# Fitting a minibinder to the sheet edge of an acylphosphatase

The edge of a β-sheet poses a mixed chemical problem. Its backbone offers hydrogen bonds only to a well-aligned partner, while the greasy and charged side chains around it each need suitable neighbours in exchange for the water they lose. Here the sheet belonged to an acylphosphatase from Synergistales, and the partner was a 68-residue minibinder. All structures and binding outcomes below were computed, and none was measured in the laboratory.

Target sequence: MPLSAHLWLSGRVQGVAFRYYAAVKAKELGVSGYIRNLDDGRVEILVQGEPKAVDDMIKWCRKGPPYAIVKDVVLIYEEPDPKLATFQVKG

Starting binder: ESRRYLAIVWYEDEDGEHAAIAYVNPDGTIDEDEFRDEDGRPLPPAILARAVRALRAAHRSLAAKDAQ

Co-folded model of the target and the binder:
């Protein structure tokens, strides 16, 4: 049964290619979902897929790309959305 | 009985990495006294306050989206 994890990241998370690196990592892990920048400077990420792959993506998100400084991470598990087939870069 | 969702807040300060774990009710409410660290222990007040603020901000963003 797929797992859906919704994350909000704060810190130096915009302007560091977070969305690009996340898309690469999501494709590598085979997870679906999306990533977008929020107007308040946070990054929002939804990750959906096999539990192990989702867990690995969450661990990656806690560190982020090389120049990111991830300070707060909020994670909420949610019901999977069967319409999410790919990992999309939004906003 | 409605299912609760696991919520985890990680953050880093001068003392290292910290984690706060709680369950979120389906209506988005959280019992602040139910936050625990990774070992199941109650959180110090300053750590609890930061975790609650971060989680409420995330939930508020989600609720605002649904109100559209």
């Amino acid at each position: 049964m797929p797992l859906s994890a919704h994350l909000w990241l704060s810190g130096r998370v915009q302007g560091v290619a977070f969305r690009y690196y996340a898309a690469v990592k999501a494709k590598e892990l085979g997870v679906s979902g999306y990533i977008r920048n929020l107007d308040d400077g946070r990054v929002e990420i939804l990750v959906q897929g096999e539990p192990k792959a989702v867990d690995d993506m969450i661990k990656w998100c806690r560190k982020g790309p090389p120049y990111a400084i991830v300070k707060d991470v909020v994670l909420i598990y949610e019901e999977p959305d069967p319409k999410l087939a790919t990992f999309q870069v939004k906003g | 009985e409605s299912r609760r969702y696991l919520a985890i807040v990680w953050y880093e300060d001068e003392d290292g990495e910290h984690a706060a774990i709680a369950y979120v009710n389906p209506d988005g409410t959280i019992d602040e006294d139910e936050f625990r660290d990774e070992d199941g222990r109650p959180l110090p007040p300053a750590i609890l306050a930061r975790a609650v603020r971060a989680l409420r901000a995330a939930h508020r963003s989600l609720a605002a989206k649904d109100a559209q």

At the start, the binder's first strand paired with the target from Lys71 to Tyr77, and its helix lay across target Trp8, Val74 and Ile76. Each design was made from, and compared with, the best one so far, called the reference.

## Isoleucine 8 to valine, glutamate 17 to phenylalanine

On the binder's first strand, Ile8 touched target Leu75 and shared a backbone hydrogen bond with it. Glu17, on the second strand, formed a salt bridge with target Arg62. The predicted verdict on valine and phenylalanine in their places was a greatly impaired binder.

No reliable bound arrangement emerged. Valine is shorter and phenylalanine uncharged, so lost packing, lost charge pairing or both may have been responsible.

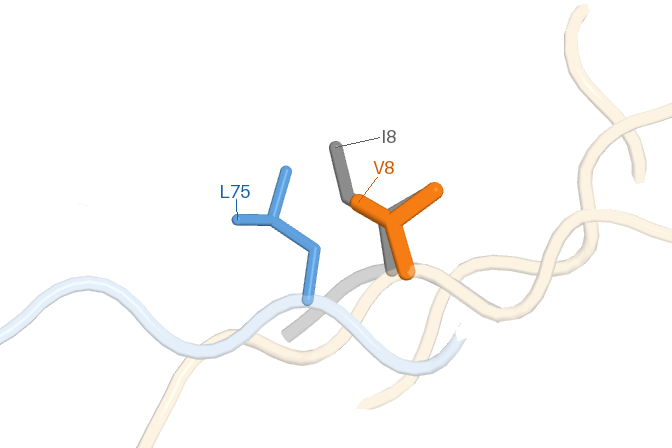
Isoleucine 8 to valine beside target Leu75, with the old side chain gray, the new one orange and the target blue. Here and below, any dashes link polar atoms that lie close in one sampled model; the text follows the consensus of the predictions, so the two can differ.

## Tyrosine 11 to arginine, glutamate 17 to glutamine

Binder Tyr11 rested against target Asp72, while Glu17 paired with target Arg62. Arginine and glutamine were evaluated at these positions, and the computed call was unfavorable.

The model could not place this binder with certainty. Glutamine keeps glutamate's shape without its charge, which suggested a role for the salt bridge, although the new arginine could also have hurt.

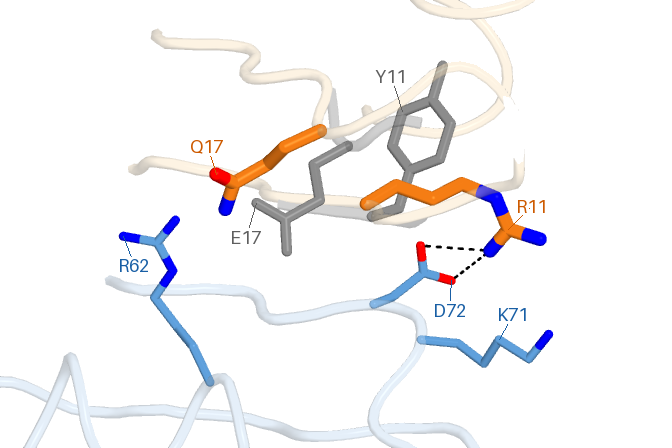
Tyrosine 11 to arginine and glutamate 17 to glutamine, with target Arg62, Lys71 and Asp72.

## Arginine 50 to proline, alanine 54 to serine

In the binder's helix, Arg50 made a salt bridge with target Asp72, and Ala54 grazed target Val74. The model said that proline and serine here weakened the interface.

The new contacts were too uncertain to read. Proline lacks both a charge and the backbone NH that helices use, making it a plausible but unproven cause.

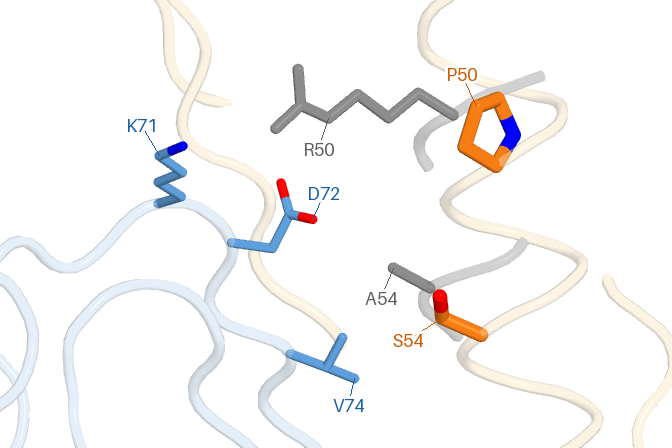
Arginine 50 to proline and alanine 54 to serine, overlaid on the reference pose near target Lys71, Asp72 and Val74.

## Isoleucine 8 to leucine, leucine 55 to alanine

Binder Ile8 lay against target Leu75, and Leu55 in the helix met target Ile76. Moving to leucine and alanine amounted to a predicted downgrade in binding.

No dependable pose resulted. Shifting one side chain's branch while trimming the other may have loosened the nonpolar fit. The starting design remained the reference.

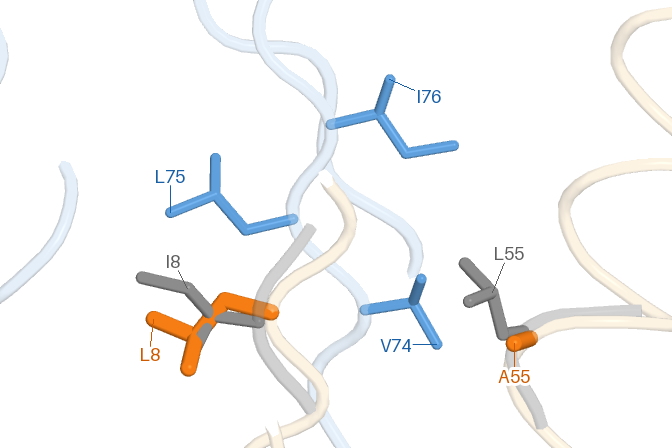
Isoleucine 8 to leucine and leucine 55 to alanine, with target Val74, Leu75 and Ile76.

## Tyrosine 5 to arginine, leucine 6 to proline

Early in the binder's first strand, Tyr5 touched target Glu78, and Leu6 met target Tyr77 through packing and a backbone hydrogen bond. For arginine and proline here, the predicted verdict was an improved binder, and both were carried forward.

Arg5 contacted target Tyr77 and Glu78 and hydrogen-bonded to the Tyr77 backbone. Pro6 kept leucine's contacts, since its carbonyl can still accept a hydrogen bond, although binder Leu55 left target Ile76. Positive charge near an acidic residue may have helped, but this comparison could not separate the changes.

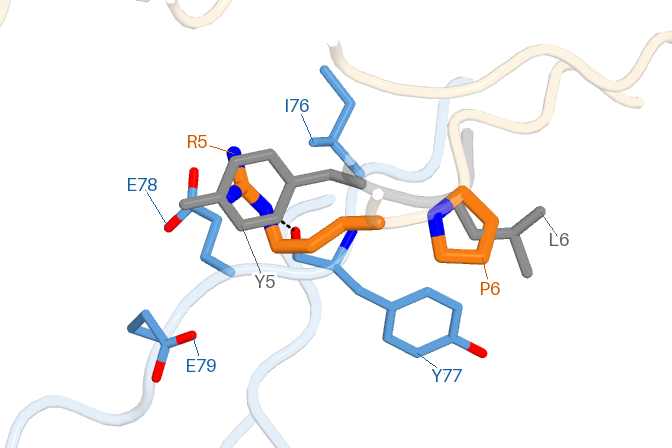
Tyrosine 5 to arginine and leucine 6 to proline, with target Ile76, Tyr77, Glu78 and Glu79.

## Proline 6 to alanine, arginine 50 to leucine

Binder Pro6 paired with target Tyr77, and Arg50 with target Asp72. When alanine and leucine were evaluated there, the predicted effect on binding was unfavorable.

The binder shifted. Ala6 lost the backbone bond, Leu50 touched Asp72 without balancing its charge, and binder Ala58 left target Trp8 and Val74. Binder Arg53 gained a salt bridge to target Asp40 but approached the like-charged target Arg42. Loosening strand and helix together probably allowed the slip.

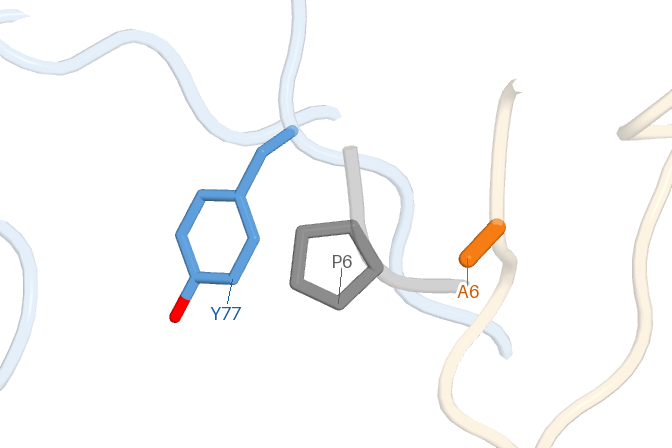
Proline 6 to alanine beside target Tyr77.

## Proline 6 to leucine

Binder Pro6, backbone-bonded to target Tyr77 and nestled against it, was now changed alone. According to the model, leucine strengthened the interface, and this design became the reference.

Leu6 held the same contacts, and binder Leu55 regained target Ile76, though Arg5 lost its contact with target Glu78. Leucine probably suited the strand's geometry better. Because this design differed from the start only by Arg5, it also showed that the arginine was favored in its own right.

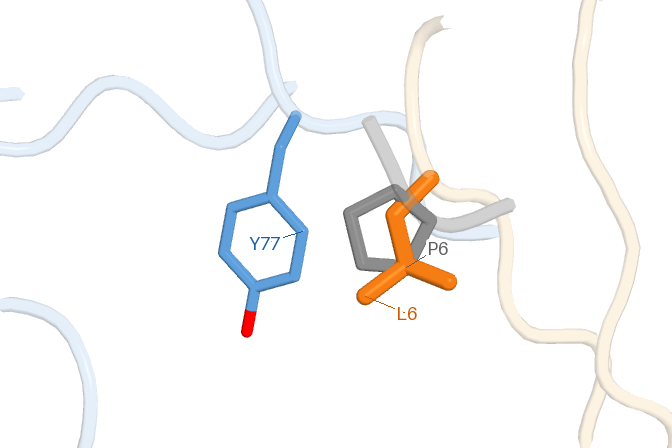
Proline 6 to leucine beside target Tyr77.

## Tryptophan 10 to tyrosine, leucine 62 to isoleucine

Trp10 on the binder's strand reached target Ile58, Arg62, Val73 and Leu75, while Leu62 on its helix covered target Trp8. Tyrosine and isoleucine were best thought of as a downgrade to modelled binding.

Ile62 still met Trp8, but Tyr10 fell short of Ile58. Binder Tyr11 also left target Asp72, and Glu12 lost its backbone bond to target Lys71. The smaller ring may have anchored the strand less well, though it was not tested alone.

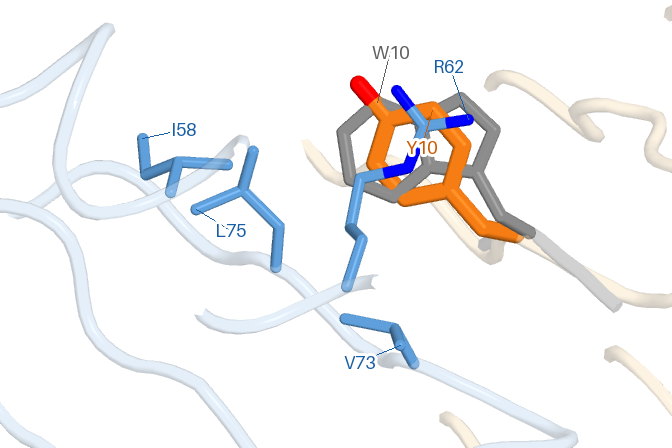
Tryptophan 10 to tyrosine among target Ile58, Arg62, Val73 and Leu75.

## Isoleucine 8 to tyrosine

Binder Ile8, the strand partner of target Leu75, was exchanged for an aromatic residue. The computed verdict was a severely impaired binder.

Tyr8 kept Leu75 and reached target Tyr77, and binder Arg53 paired with target Asp40. However, binder Trp10, Ala58 and Ser61 lost their respective contacts with target Ile58, Val74 and Arg42. The bulky ring apparently gained local contact at the expense of the wider fit.

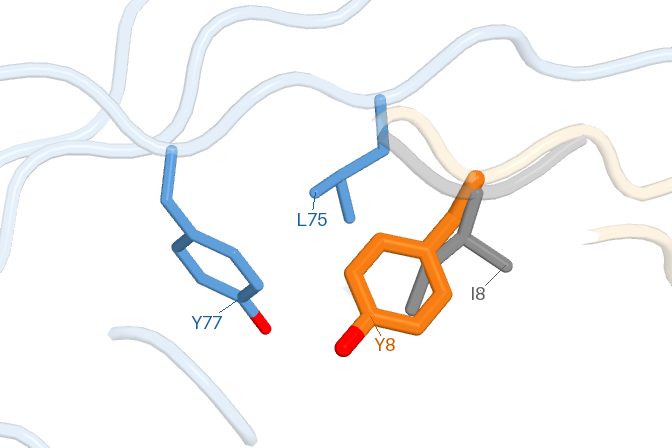
Isoleucine 8 to tyrosine, with target Leu75 and Tyr77.

## Isoleucine 8 to phenylalanine, tryptophan 10 to valine

Binder Ile8 and Trp10 both touched target Leu75, with the tryptophan extending to the target's helix. Phenylalanine and valine were assessed together, and the computed call was strongly unfavorable.

The binder's position was unresolved. Crowding at position 8 and an unfilled space at position 10 would both agree with the earlier designs.

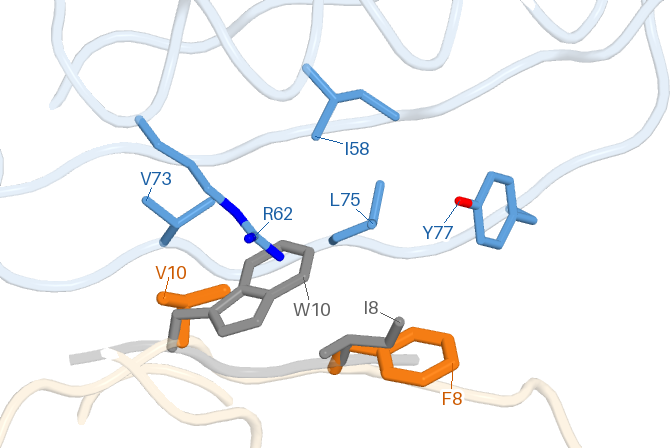
Isoleucine 8 to phenylalanine and tryptophan 10 to valine, with target Ile58, Arg62, Val73, Leu75 and Tyr77.

## Arginine 60 to valine

Arg60 in the binder's helix had no consistent contact with the target. The model indicated that valine there weakened the interface.

Val60 only brushed target Ile76, and the binder moved. Its Ile47 and Arg53 found target Asp72 and Asp40, while its Arg5, Ala58 and Ser61 lost contacts with target Ile76, Val74 and Arg42. Direct contacts at position 60 did not explain this, although valine's low preference for helices might.

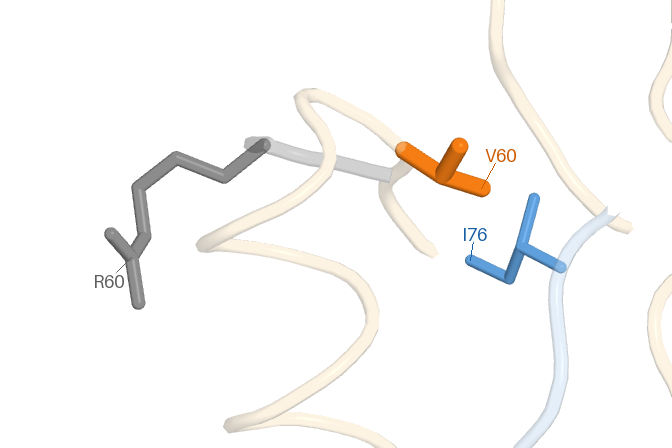
Arginine 60 to valine near target Ile76, with the old binder overlaid on the new pose.

## Arginine 50 to glutamine, serine 61 to methionine

From the binder's helix, Arg50 paired with target Asp72 and Ser61 hydrogen-bonded to target Arg42. Glutamine and methionine represented a large downgrade in expected binding.

No trustworthy complex was obtained. The loss could have come from removing the charge, from forcing a long side chain into serine's space, or from both.

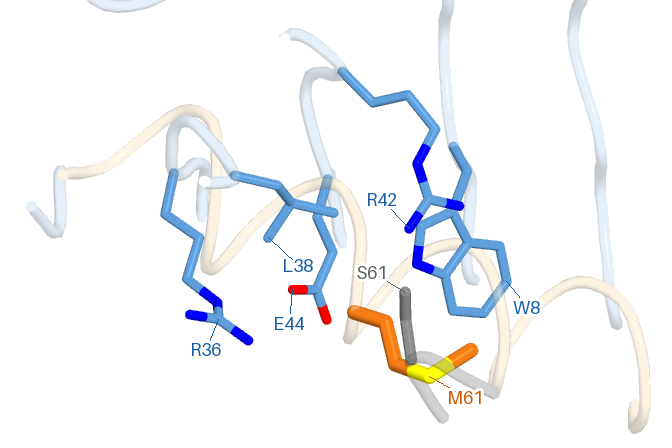
Serine 61 to methionine, overlaid on the reference pose among target Trp8, Arg36, Leu38, Arg42 and Glu44.

## Tyrosine 11 to threonine, glutamate 12 to tyrosine

Binder Tyr11 leaned on target Asp72, and Glu12 shared a backbone hydrogen bond with target Lys71. The predicted verdict on threonine and tyrosine was an improved binder, which became the reference.

Thr11 made little contact, but Tyr12 kept the backbone bond and lay against Lys71, whose backbone also gained a hydrogen bond from binder Arg50. Threonine favors strands, and a ring can cover lysine's hydrocarbon stem, so either change could have helped.

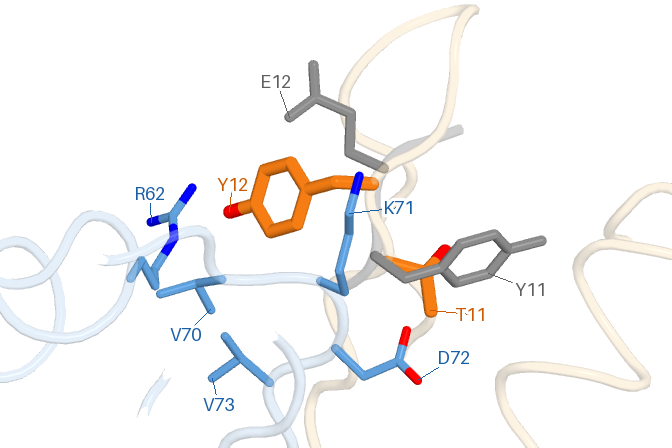
Tyrosine 11 to threonine and glutamate 12 to tyrosine, with target Arg62, Val70, Lys71, Asp72 and Val73.

## Lysine 65 to arginine, aspartate 66 to arginine

Near the end of the binder's helix, Lys65 hydrogen-bonded to target Tyr34 and paired with Glu44, close to the target's positive Arg36 and Lys90. Binder Asp66 had no lasting partner. Arginine was evaluated at both positions, the computed call was favorable, and both changes were kept.

Arg65 retained the Glu44 salt bridge and lay against Arg36 despite their like charges. Arg66 formed a salt bridge with target Glu78, and binder Ser61 settled against target Trp8. The added charge pair was a plausible contributor, though neither change was isolated.

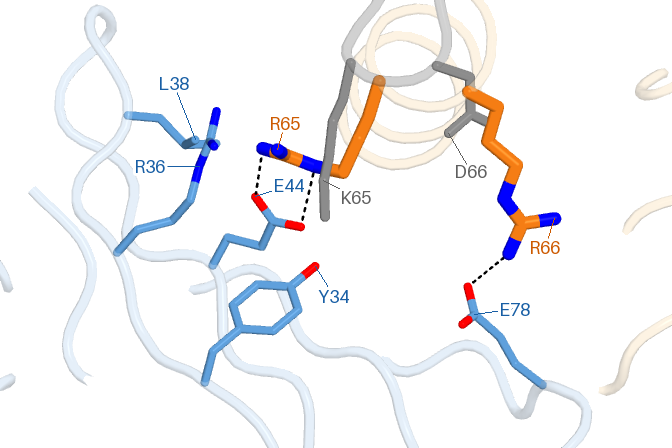
Lysine 65 to arginine and aspartate 66 to arginine, with target Tyr34, Arg36, Leu38, Glu44 and Glu78.

## Leucine 6 to tyrosine, isoleucine 8 to lysine

Binder Leu6 and Ile8 were the strand partners of target Tyr77 and Leu75. The model said that tyrosine and lysine left the interface about as strong as before, so the reference stood.

Both new residues preserved the packing and backbone bonds. Lysine's flexible stem may have supplied nonpolar contact without the bulk of a ring.

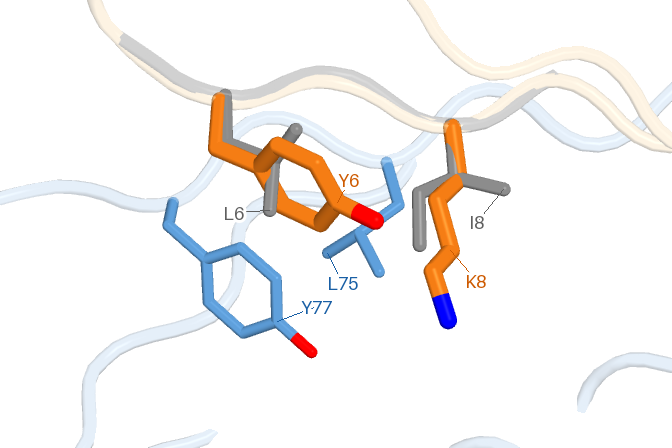
Leucine 6 to tyrosine and isoleucine 8 to lysine, with target Leu75 and Tyr77.

## Alanine 22 to glycine, arginine 65 to glutamate

Ala22 on the binder's second strand had no regular target contact, while Arg65 met target Arg36 and Glu44. Glycine and glutamate could be regarded as neutral for predicted binding, and were not kept.

Gly22 stayed out of contact, and binder Ser61 left target Trp8. Glu65 paired with Arg36 but sat near Glu44, so reversing the charge seemingly just swapped attraction and repulsion.

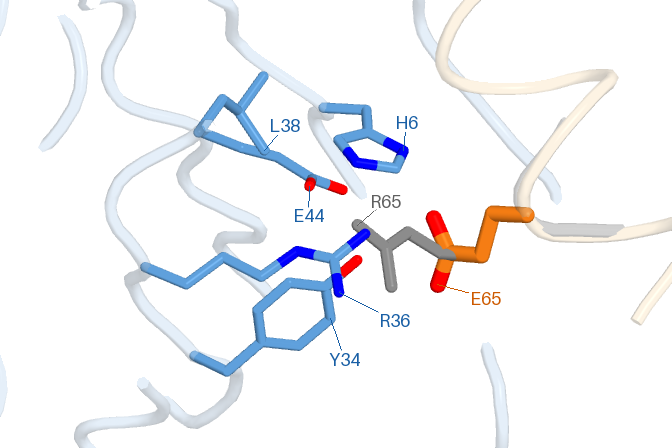
Arginine 65 to glutamate among target His6, Tyr34, Arg36, Leu38 and Glu44.

## Glutamate 17 to serine, arginine 50 to lysine

Binder Glu17 paired with target Arg62, while Arg50 engaged target Asp72 and the Lys71 backbone. With serine and lysine, the predicted verdict was an impaired binder.

Both salt bridges disappeared. Binder Trp10 left target Ile58, and Tyr12 traded its backbone bond with target Lys71 for one to Asp72. Serine's missing charge and lysine's shorter reach were both possible causes.

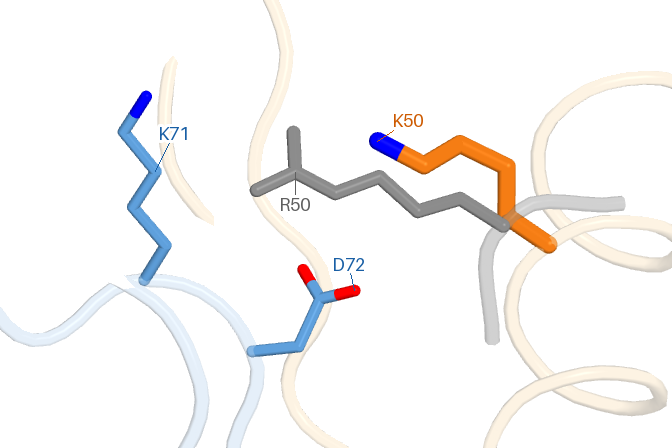
Arginine 50 to lysine beside target Lys71 and Asp72.

## The best design

The best design carried tyrosine 5 to arginine, tyrosine 11 to threonine, glutamate 12 to tyrosine, lysine 65 to arginine and aspartate 66 to arginine. It ranked far above the start in predicted binding, and its interface was modelled with confidence.

Final binder: ESRRRLAIVWTYDEDGEHAAIAYVNPDGTIDEDEFRDEDGRPLPPAILARAVRALRAAHRSLAARRAQ

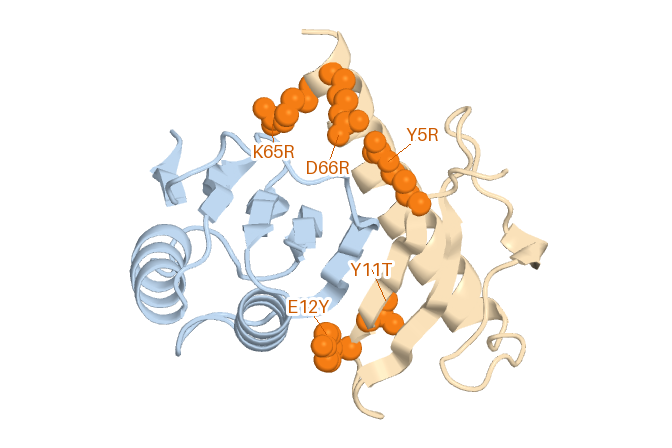
The whole final complex, with the target pale blue, the binder pale orange and side chains that differ from the start as orange spheres.

## What this target wants from a binder

The predictions favored a binder strand whose positions 6, 8, 10 and 12 paired with the backbone of target Tyr77, Leu75, Val73 and Lys71. Leucine beat proline at 6, isoleucine suited 8, and tyrosine with lysine was tolerated at that pair of positions. The best design kept tryptophan's broad ring at 10, with arginine at 5 and threonine and tyrosine together at 11 and 12.

Around that strand, the predictions favored complementary charges: binder Glu17 for target Arg62, Arg50 for target Asp72, and Arg66 for target Glu78. Binder position 65 faced mixed charges and appeared to accept either sign. The binder's helix covered the sheet with nonpolar Leu55, Ala58 and Leu62, alongside a small, polar Ser61.

The clearest changes to avoid were tyrosine at 8 and valine at 60, each of which lowered predicted binding alone. Designs that shrank Trp10 or replaced Glu17 or Arg50 also fared worse, though always with a second change present. The predictions therefore favored keeping these anchors while adding contacts around them.